The target, a MADF domain-containing protein from Endopterygota, possibly just one domain of it: MMWSGEQLLELISLYQENPVIWDPKNPHYFKKNLKNDAWSNIAHSLERDVEECKNKMISLLASHRREKGKVKKSHSSGRGGDETYKSTWFAYKALAFLGDRNNPRKRRNTEVTALN

The starting design, an 81-residue minibinder: PLSRAEQALRLHDFLESMLDAGLAVEAARGIDPDPNEPGSGPSAALQVYAFKAWEAFFDTGDLERTIRRARDFYDRWLAAQ

Folding the sequences together gives this model.
């Protein structure tokens, strides 16, 4: 169950290369067998169990969401420009690609910003 | 009737709101886990459930049931905090 930082970055890289798992705009996003194949390939590449890889990625996504929330809050909270929160978490930049899928402006049918 | 893409976007929006609500509860209680300790903090359970909710939706295609179960899970999670 021990993961080095290097192994975590490799997991993130493999995840990024498989948008079927994470990108709702991917034409195969709703095809369960293709998602399962992608996870199996990731797990095989890392020589780990599929559930271990999924659980680790879930944990990384949770940490990223919290860090992104702190960054976003520091820009809108009025704390002052020089005191904005900057994440020192080693994986933060590696997960920046997820910002596109979570940005409501990139979705036309349902928007979190409550546009009508 | 909603397309599969529209259903997925609705589930996405609901789960994003749930995860944001969980983080707000943590913040209100001064909980700020070290990101290098993955899986820590009570909102991690919400992230695990969100993953399972997607799997259930892909298995059943039942958007309304999936959202109902996720809302129930969140309410139980909140009550336990």
């Amino acid at each position: 169950m021990m993961w080095s930082g290097e192994q975590l970055l490799e997991l993130i890289s493999l995840y990024q290369e498989n948008p079927v798992i994470w990108d709702p705009k991917n034409p195969h996003y709703f095809k369960k067998n293709l998602k399962n194949d992608a996870w199996s390939n990731i797990a095989h590449s890392l020589e780990r169990d599929v559930e271990e890889c999924k659980n680790k990625m879930i944990s990384l996504l949770a940490s990223h969401r919290r860090e992104k929330g702190k960054v976003k809050k520091s820009h809108s909270s009025g704390r002052g420009g020089d005191e904005t929160y900057k994440s020192t978490w080693f994986a933060y930049k590696a997960l920046a690609f997820l910002g596109d899928r979570n940005n409501p402006r990139k979705r036309r049918n349902t928007e979190v910003t409550a546009l009508n | 009737p909603l397309s599969r893409a529209e259903q997925a976007l609705r589930l996405h929006d609901f789960l994003e709101s749930m995860l944001d609500a969980g983080l707000a509860v943590e913040a209100a209680r001064g909980i700020d886990p070290d990101p290098n300790e993955p899986g820590s903090g009570p909102s991690a359970a919400l992230q695990v459930y969100a993953f399972k909710a997607w799997e259930a939706f892909f298995d059943t295609g039942d958007l309304e049931r999936t959202i109902r179960r996720a809302r129930d899970f969140y309410d139980r999670w909140l009550a336990a905090q």

Let's begin with the site. The target's helices present a row of positive side chains, including Lys32, Lys35, Lys54, Arg65, Arg66 and Lys70, along with nonpolar Ile58, Leu61 and Ala62. Its loops add the rings of Tyr29, Phe30 and Trp89. The binder meets this surface with its first two helices and the loop between them.

Every structure and binding change we discuss is a model's prediction, with no experimental observation behind it. Each trial is compared with the reference, the best design so far, which at first is the starting design.

## Trial 1: P33A

P33A leaves computed binding about where it was. In the binder's loop, alanine rests against the target's Arg66 just as proline does, so the ring seems dispensable. A few contacts appear elsewhere without a net benefit, and we keep the starting design.

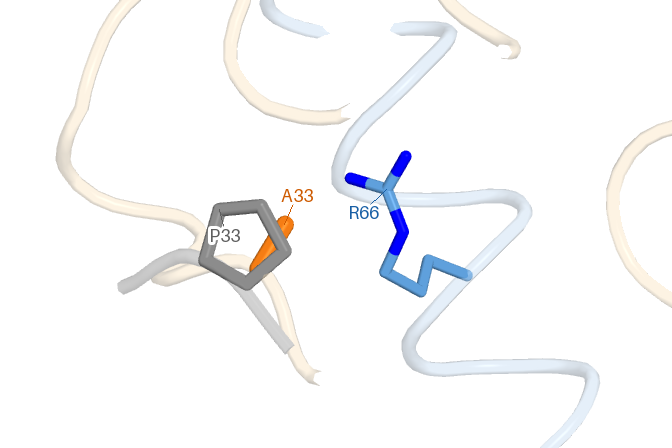
P33A beside the target's Arg66, with the old side chain gray, the new one orange and target residues blue, as in all the close-ups. These views use one predicted model apiece and draw its polar contacts as dashes; the text counts only contacts that most of the models share.

## Trial 2: W54M

With W54M, the modelled interaction gets stronger. Trp54, on the binder's second helix, packs against the target's Tyr29, whereas methionine only grazes it. Meanwhile, Leu9 and His12 on the first helix gain contact with the target's Pro24. Perhaps a slimmer, flexible side chain lets that helix settle closer. The W54M design becomes the reference.

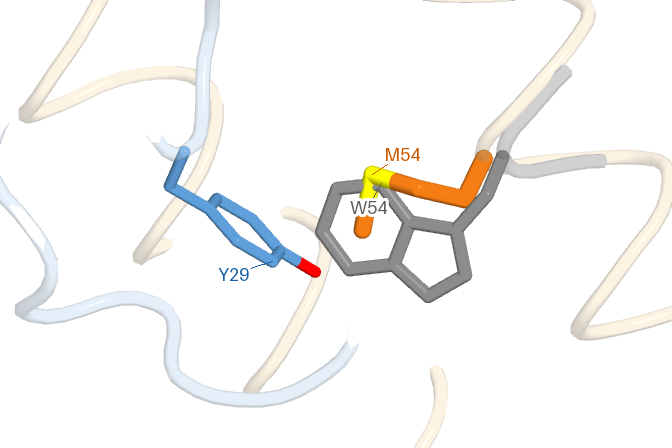
W54M with the target's Tyr29.

## Trial 3: P33K

P33K is disfavored by the calculation. Lysine still lies against the target's Arg66, but the binder's Pro35 loses a backbone hydrogen bond to target Ser63, and its Gln47 leaves target Leu61. A new backbone bond from binder Gly39 to target Ser59 does not compensate. Since alanine was tolerated here, the likely trouble is lysine's length or its positive charge beside an arginine. Pro33 stays.

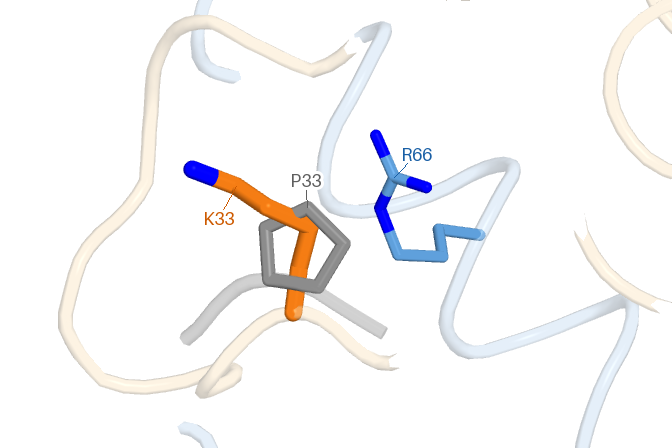
P33K with the target's Arg66.

## Trial 4: Q47E

Q47E makes little difference to predicted binding. On the binder's second helix, glutamate preserves glutamine's packing against the target's Ile58, Leu61 and Ala62, and adds a salt bridge to Arg65. Why no gain? Possibly the cost of partly burying a charge cancels the attraction. We keep Gln47.

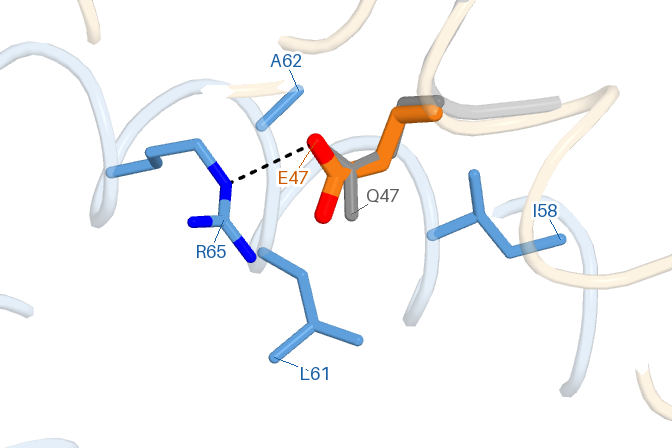
Q47E among the target's Ile58, Leu61, Ala62 and Arg65.

## Trial 5: N36R

The calculation is indifferent to N36R. Asn36, in the binder's loop, only brushes the target's Trp89 and Phe90, and arginine brushes Trp89 alone. The bond from binder Pro35 to target Ser63 disappears again, suggesting that its loss alone does not explain the P33K result. The reference stands.

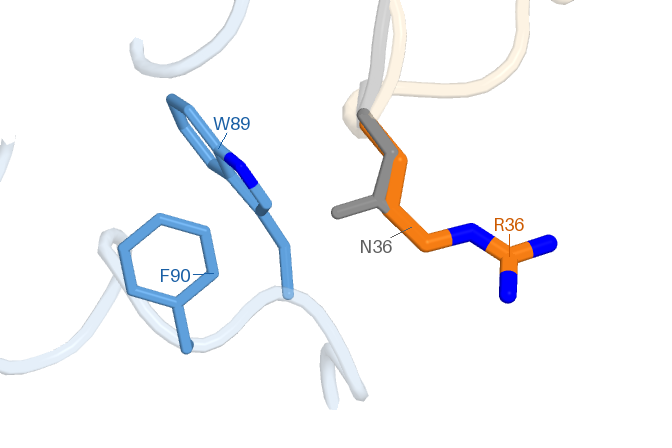
N36R near the target's Trp89 and Phe90.

## Trial 6: A8V

A8V is expected neither to help nor to hurt. Ala8, on the binder's first helix, sits against the target's Phe30. Valine contacts Tyr29 instead, and the binder's Met54 also closes on that ring. This looks like an even exchange of nonpolar contacts, and Ala8 remains.

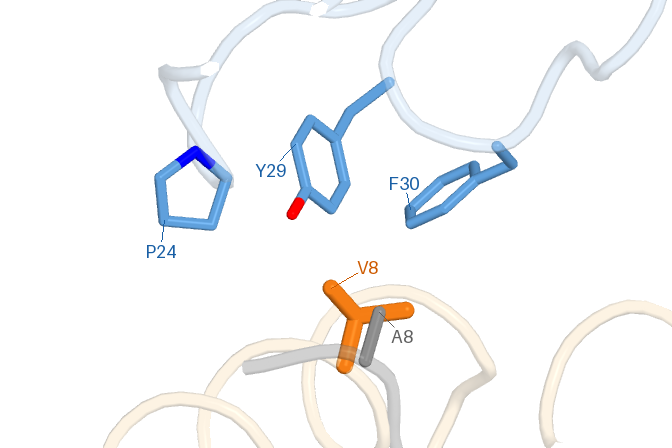
A8V with the target's Pro24, Tyr29 and Phe30.

## Trial 7: R71K

After R71K, the modelled interaction is essentially unchanged. Arg71, on the binder's third helix, leans on Leu115 near the end of the target chain. Lysine keeps the charge but scarcely reaches that leucine, so the contact probably contributes little. We leave the mutation behind.

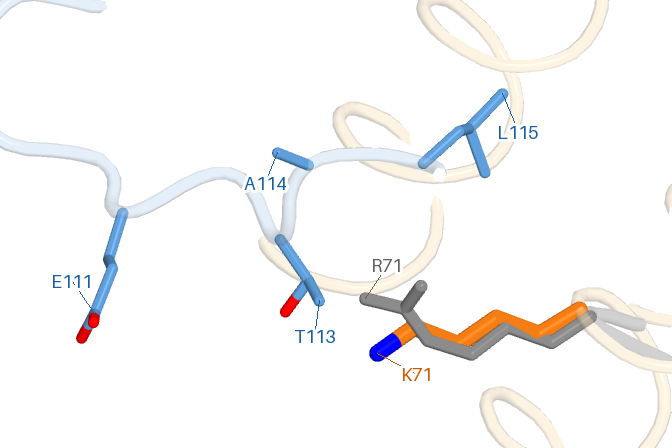
R71K near the target's Glu111, Thr113, Ala114 and Leu115.

## Trial 8: R71V

R71V gives about as good a predicted binder as the reference. Valine also loses most of the contact with the target's Leu115, and removes the charge as well. Neither length nor charge appears important at this binder position, and Arg71 is retained.

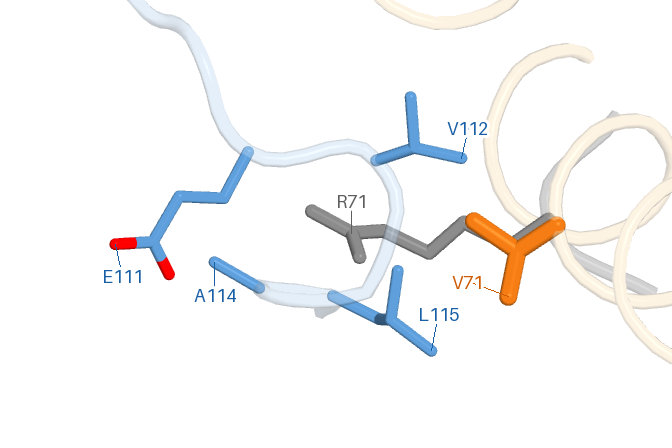
R71V near the target's Glu111, Val112, Ala114 and Leu115.

## Trial 9: H12L

Computed binding holds steady with H12L. His12, on the binder's first helix, packs against the target's Pro24, while leucine only skims Pro24 and Tyr29. That contact arrived with W54M, yet loosening it costs little, so it is unlikely to explain the earlier gain by itself. His12 stays.

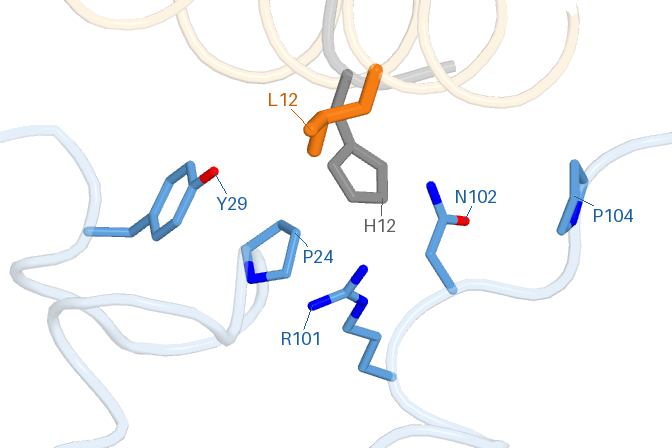
H12L with the target's Pro24, Tyr29, Arg101, Asn102 and Pro104.

## Trial 10: F14Y

F14Y has no clear effect on the modelled interaction. Phe14, on the binder's first helix, touches the target's Leu115, but the more polar tyrosine finds no lasting partner. Binder Met54 gains packing on target Tyr29. Once more, Leu115 looks peripheral, and the reference is unchanged.

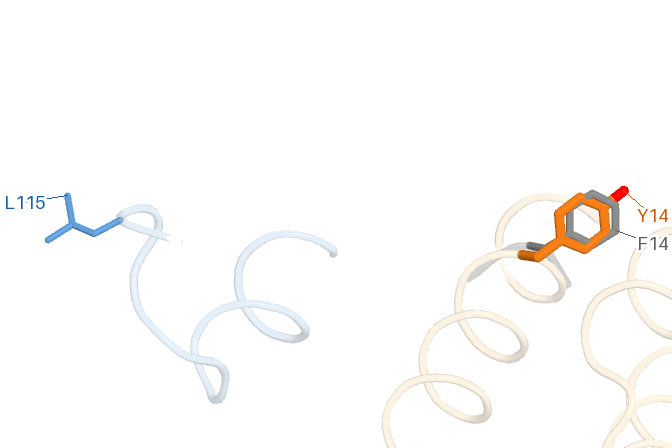
F14Y with the target's Leu115.

## Trial 11: D20E

D20E comes out level in the calculation. Either acid on the binder's first helix forms a salt bridge with the target's Arg65. The flexible arginine can presumably accommodate an extra methylene in its partner. We continue with Asp20.

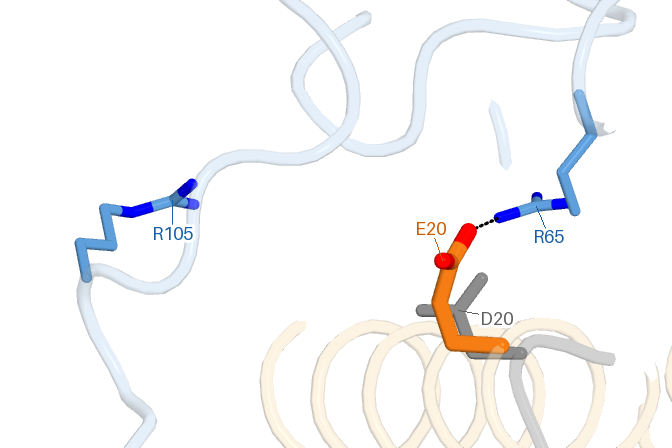
D20E with the target's Arg65 and Arg105.

## Trial 12: G41N

With G41N, computed binding goes down sharply. Gly41, in the binder's loop, hardly meets the target's Arg66, and asparagine packs against it. However, backbone hydrogen bonds are lost from binder Pro35 to target Trp89 and from binder Ser40 to Arg66. Glycine takes little room and allows unusual backbone angles, so a side chain here may distort the loop. We keep the glycine.

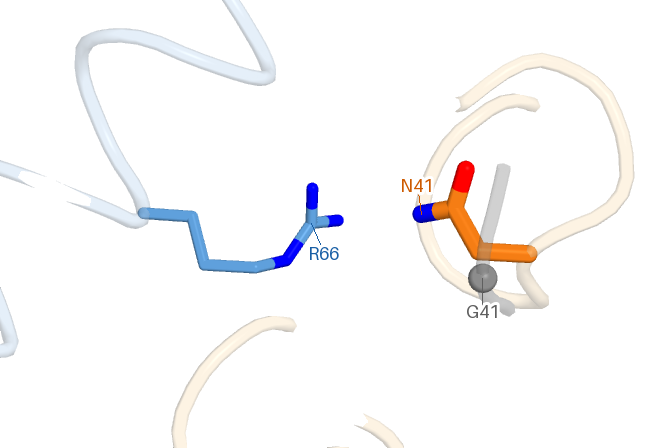
G41N with the target's Arg66.

## Trial 13: L19F

L19F makes a much poorer predicted binder. Leu19, on the binder's first helix, lies along the target's Arg65, and phenylalanine reaches Ala62 as well. But binder Pro38 comes off target Ser59, which bonds to the backbone of binder Gly39 instead, and binder Gln47 comes off target Leu61. The ring may be too bulky, displacing its neighbors. Leu19 stays.

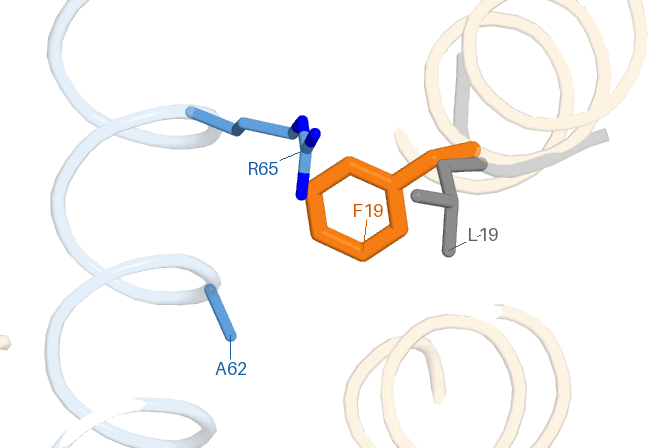
L19F with the target's Ala62 and Arg65.

## Trial 14: F58D

F58D is favored by the calculation. Phe58, on the binder's second helix, packs against the target's Tyr29, Phe30 and Lys35. Aspartate gives up the aromatic contacts, lies against Lys32 and Lys35, and forms a salt bridge with Lys35. The binder's Met54 now packs on Tyr29, and its Asp59 on Lys32. A small acid plausibly suits these lysines better than a large ring does. W54M/F58D becomes the reference.

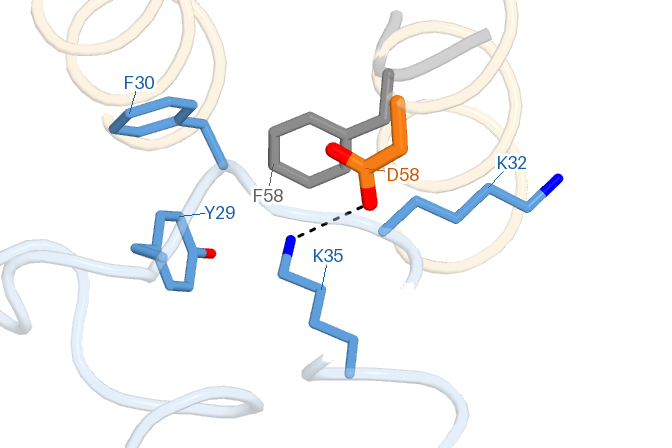
F58D with the target's Tyr29, Phe30, Lys32 and Lys35.

## Trial 15: K52F

Predicted binding barely moves with K52F. Lys52, on the binder's second helix, has no stable target contact, while phenylalanine reaches the target's Ile58. The salt bridge from binder Asp58 to target Lys35 is lost, so gain and loss may cancel. We keep Lys52.

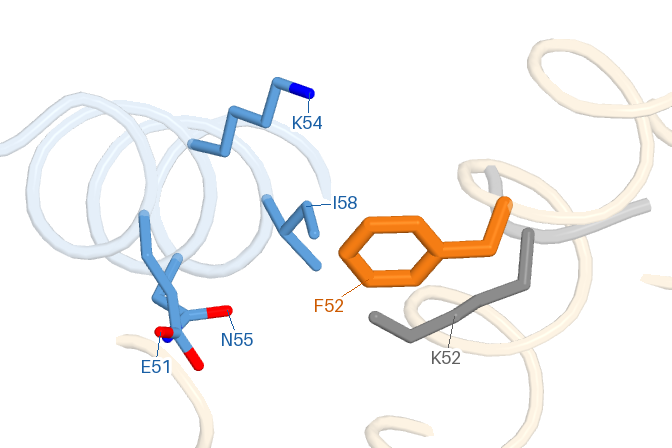
K52F near the target's Glu51, Lys54, Asn55 and Ile58.

## Trial 16: D59E

D59E leaves the modelled interaction much the same. On the binder's second helix, glutamate preserves aspartate's packing and salt bridge with the target's Lys32. A hydrogen bond from binder Asn36 to target Trp89 drops out at no evident cost. Either length of acid seems to serve, and Asp59 remains.

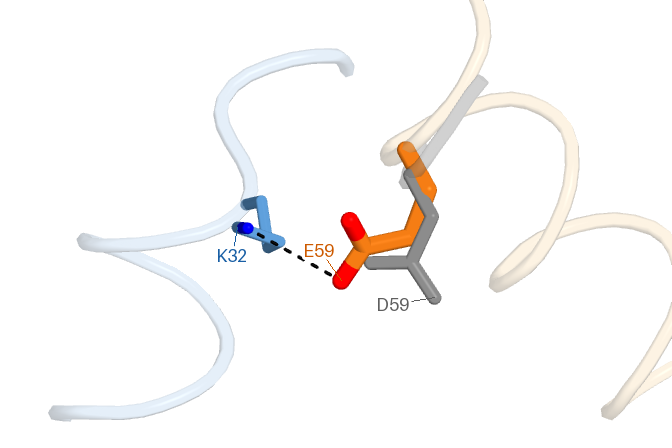
D59E with the target's Lys32.

## What the predictions favor

The best design carries W54M/F58D: PLSRAEQALRLHDFLESMLDAGLAVEAARGIDPDPNEPGSGPSAALQVYAFKAMEAFDDTGDLERTIRRARDFYDRWLAAQ

It is a far better predicted binder than the starting design, and the model is confident in its interface.

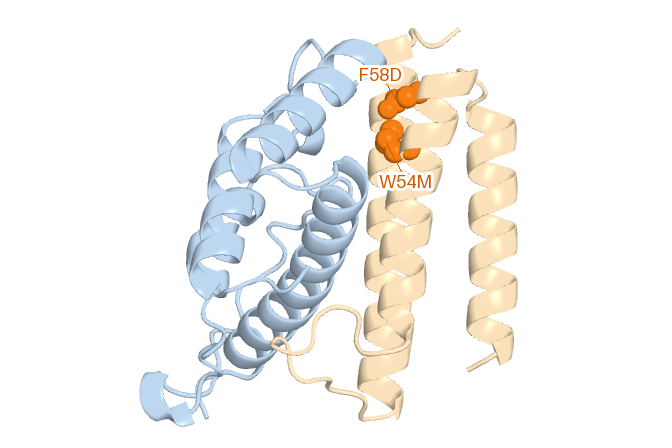
The final complex, with the target pale blue, the binder pale orange and the side chains that differ from the start as orange spheres.

So what does this target want? The predictions favor acids facing its positive residues. The binder's Glu16 and Asp20 pair with target Arg65, Glu26 with Arg66, Asp32 with Lys70, Glu55 with Lys54, Asp58 with Lys35, and Asp59 with Lys32. Only some of these were varied: either acid works at binder positions 20 and 59, while an extra one at 47 adds nothing clear.

Between the charges, the model favors packing without excess bulk. Binder Leu19 and Leu23 lie along target Arg65, and binder Gln47 and Phe51 cover target Ile58. Near the target's Tyr29, the binder is predicted to do better with methionine at 54 and aspartate at 58 than with the original aromatics.

Finally, the predictions favor preserving the binder's loop, with Gly41 and the backbone bonds to the target's Arg66 and Trp89. They argue against asparagine at 41, phenylalanine at 19 and lysine at 33. A side chain that touches more of this target can still weaken computed binding, apparently by disturbing the contacts around it.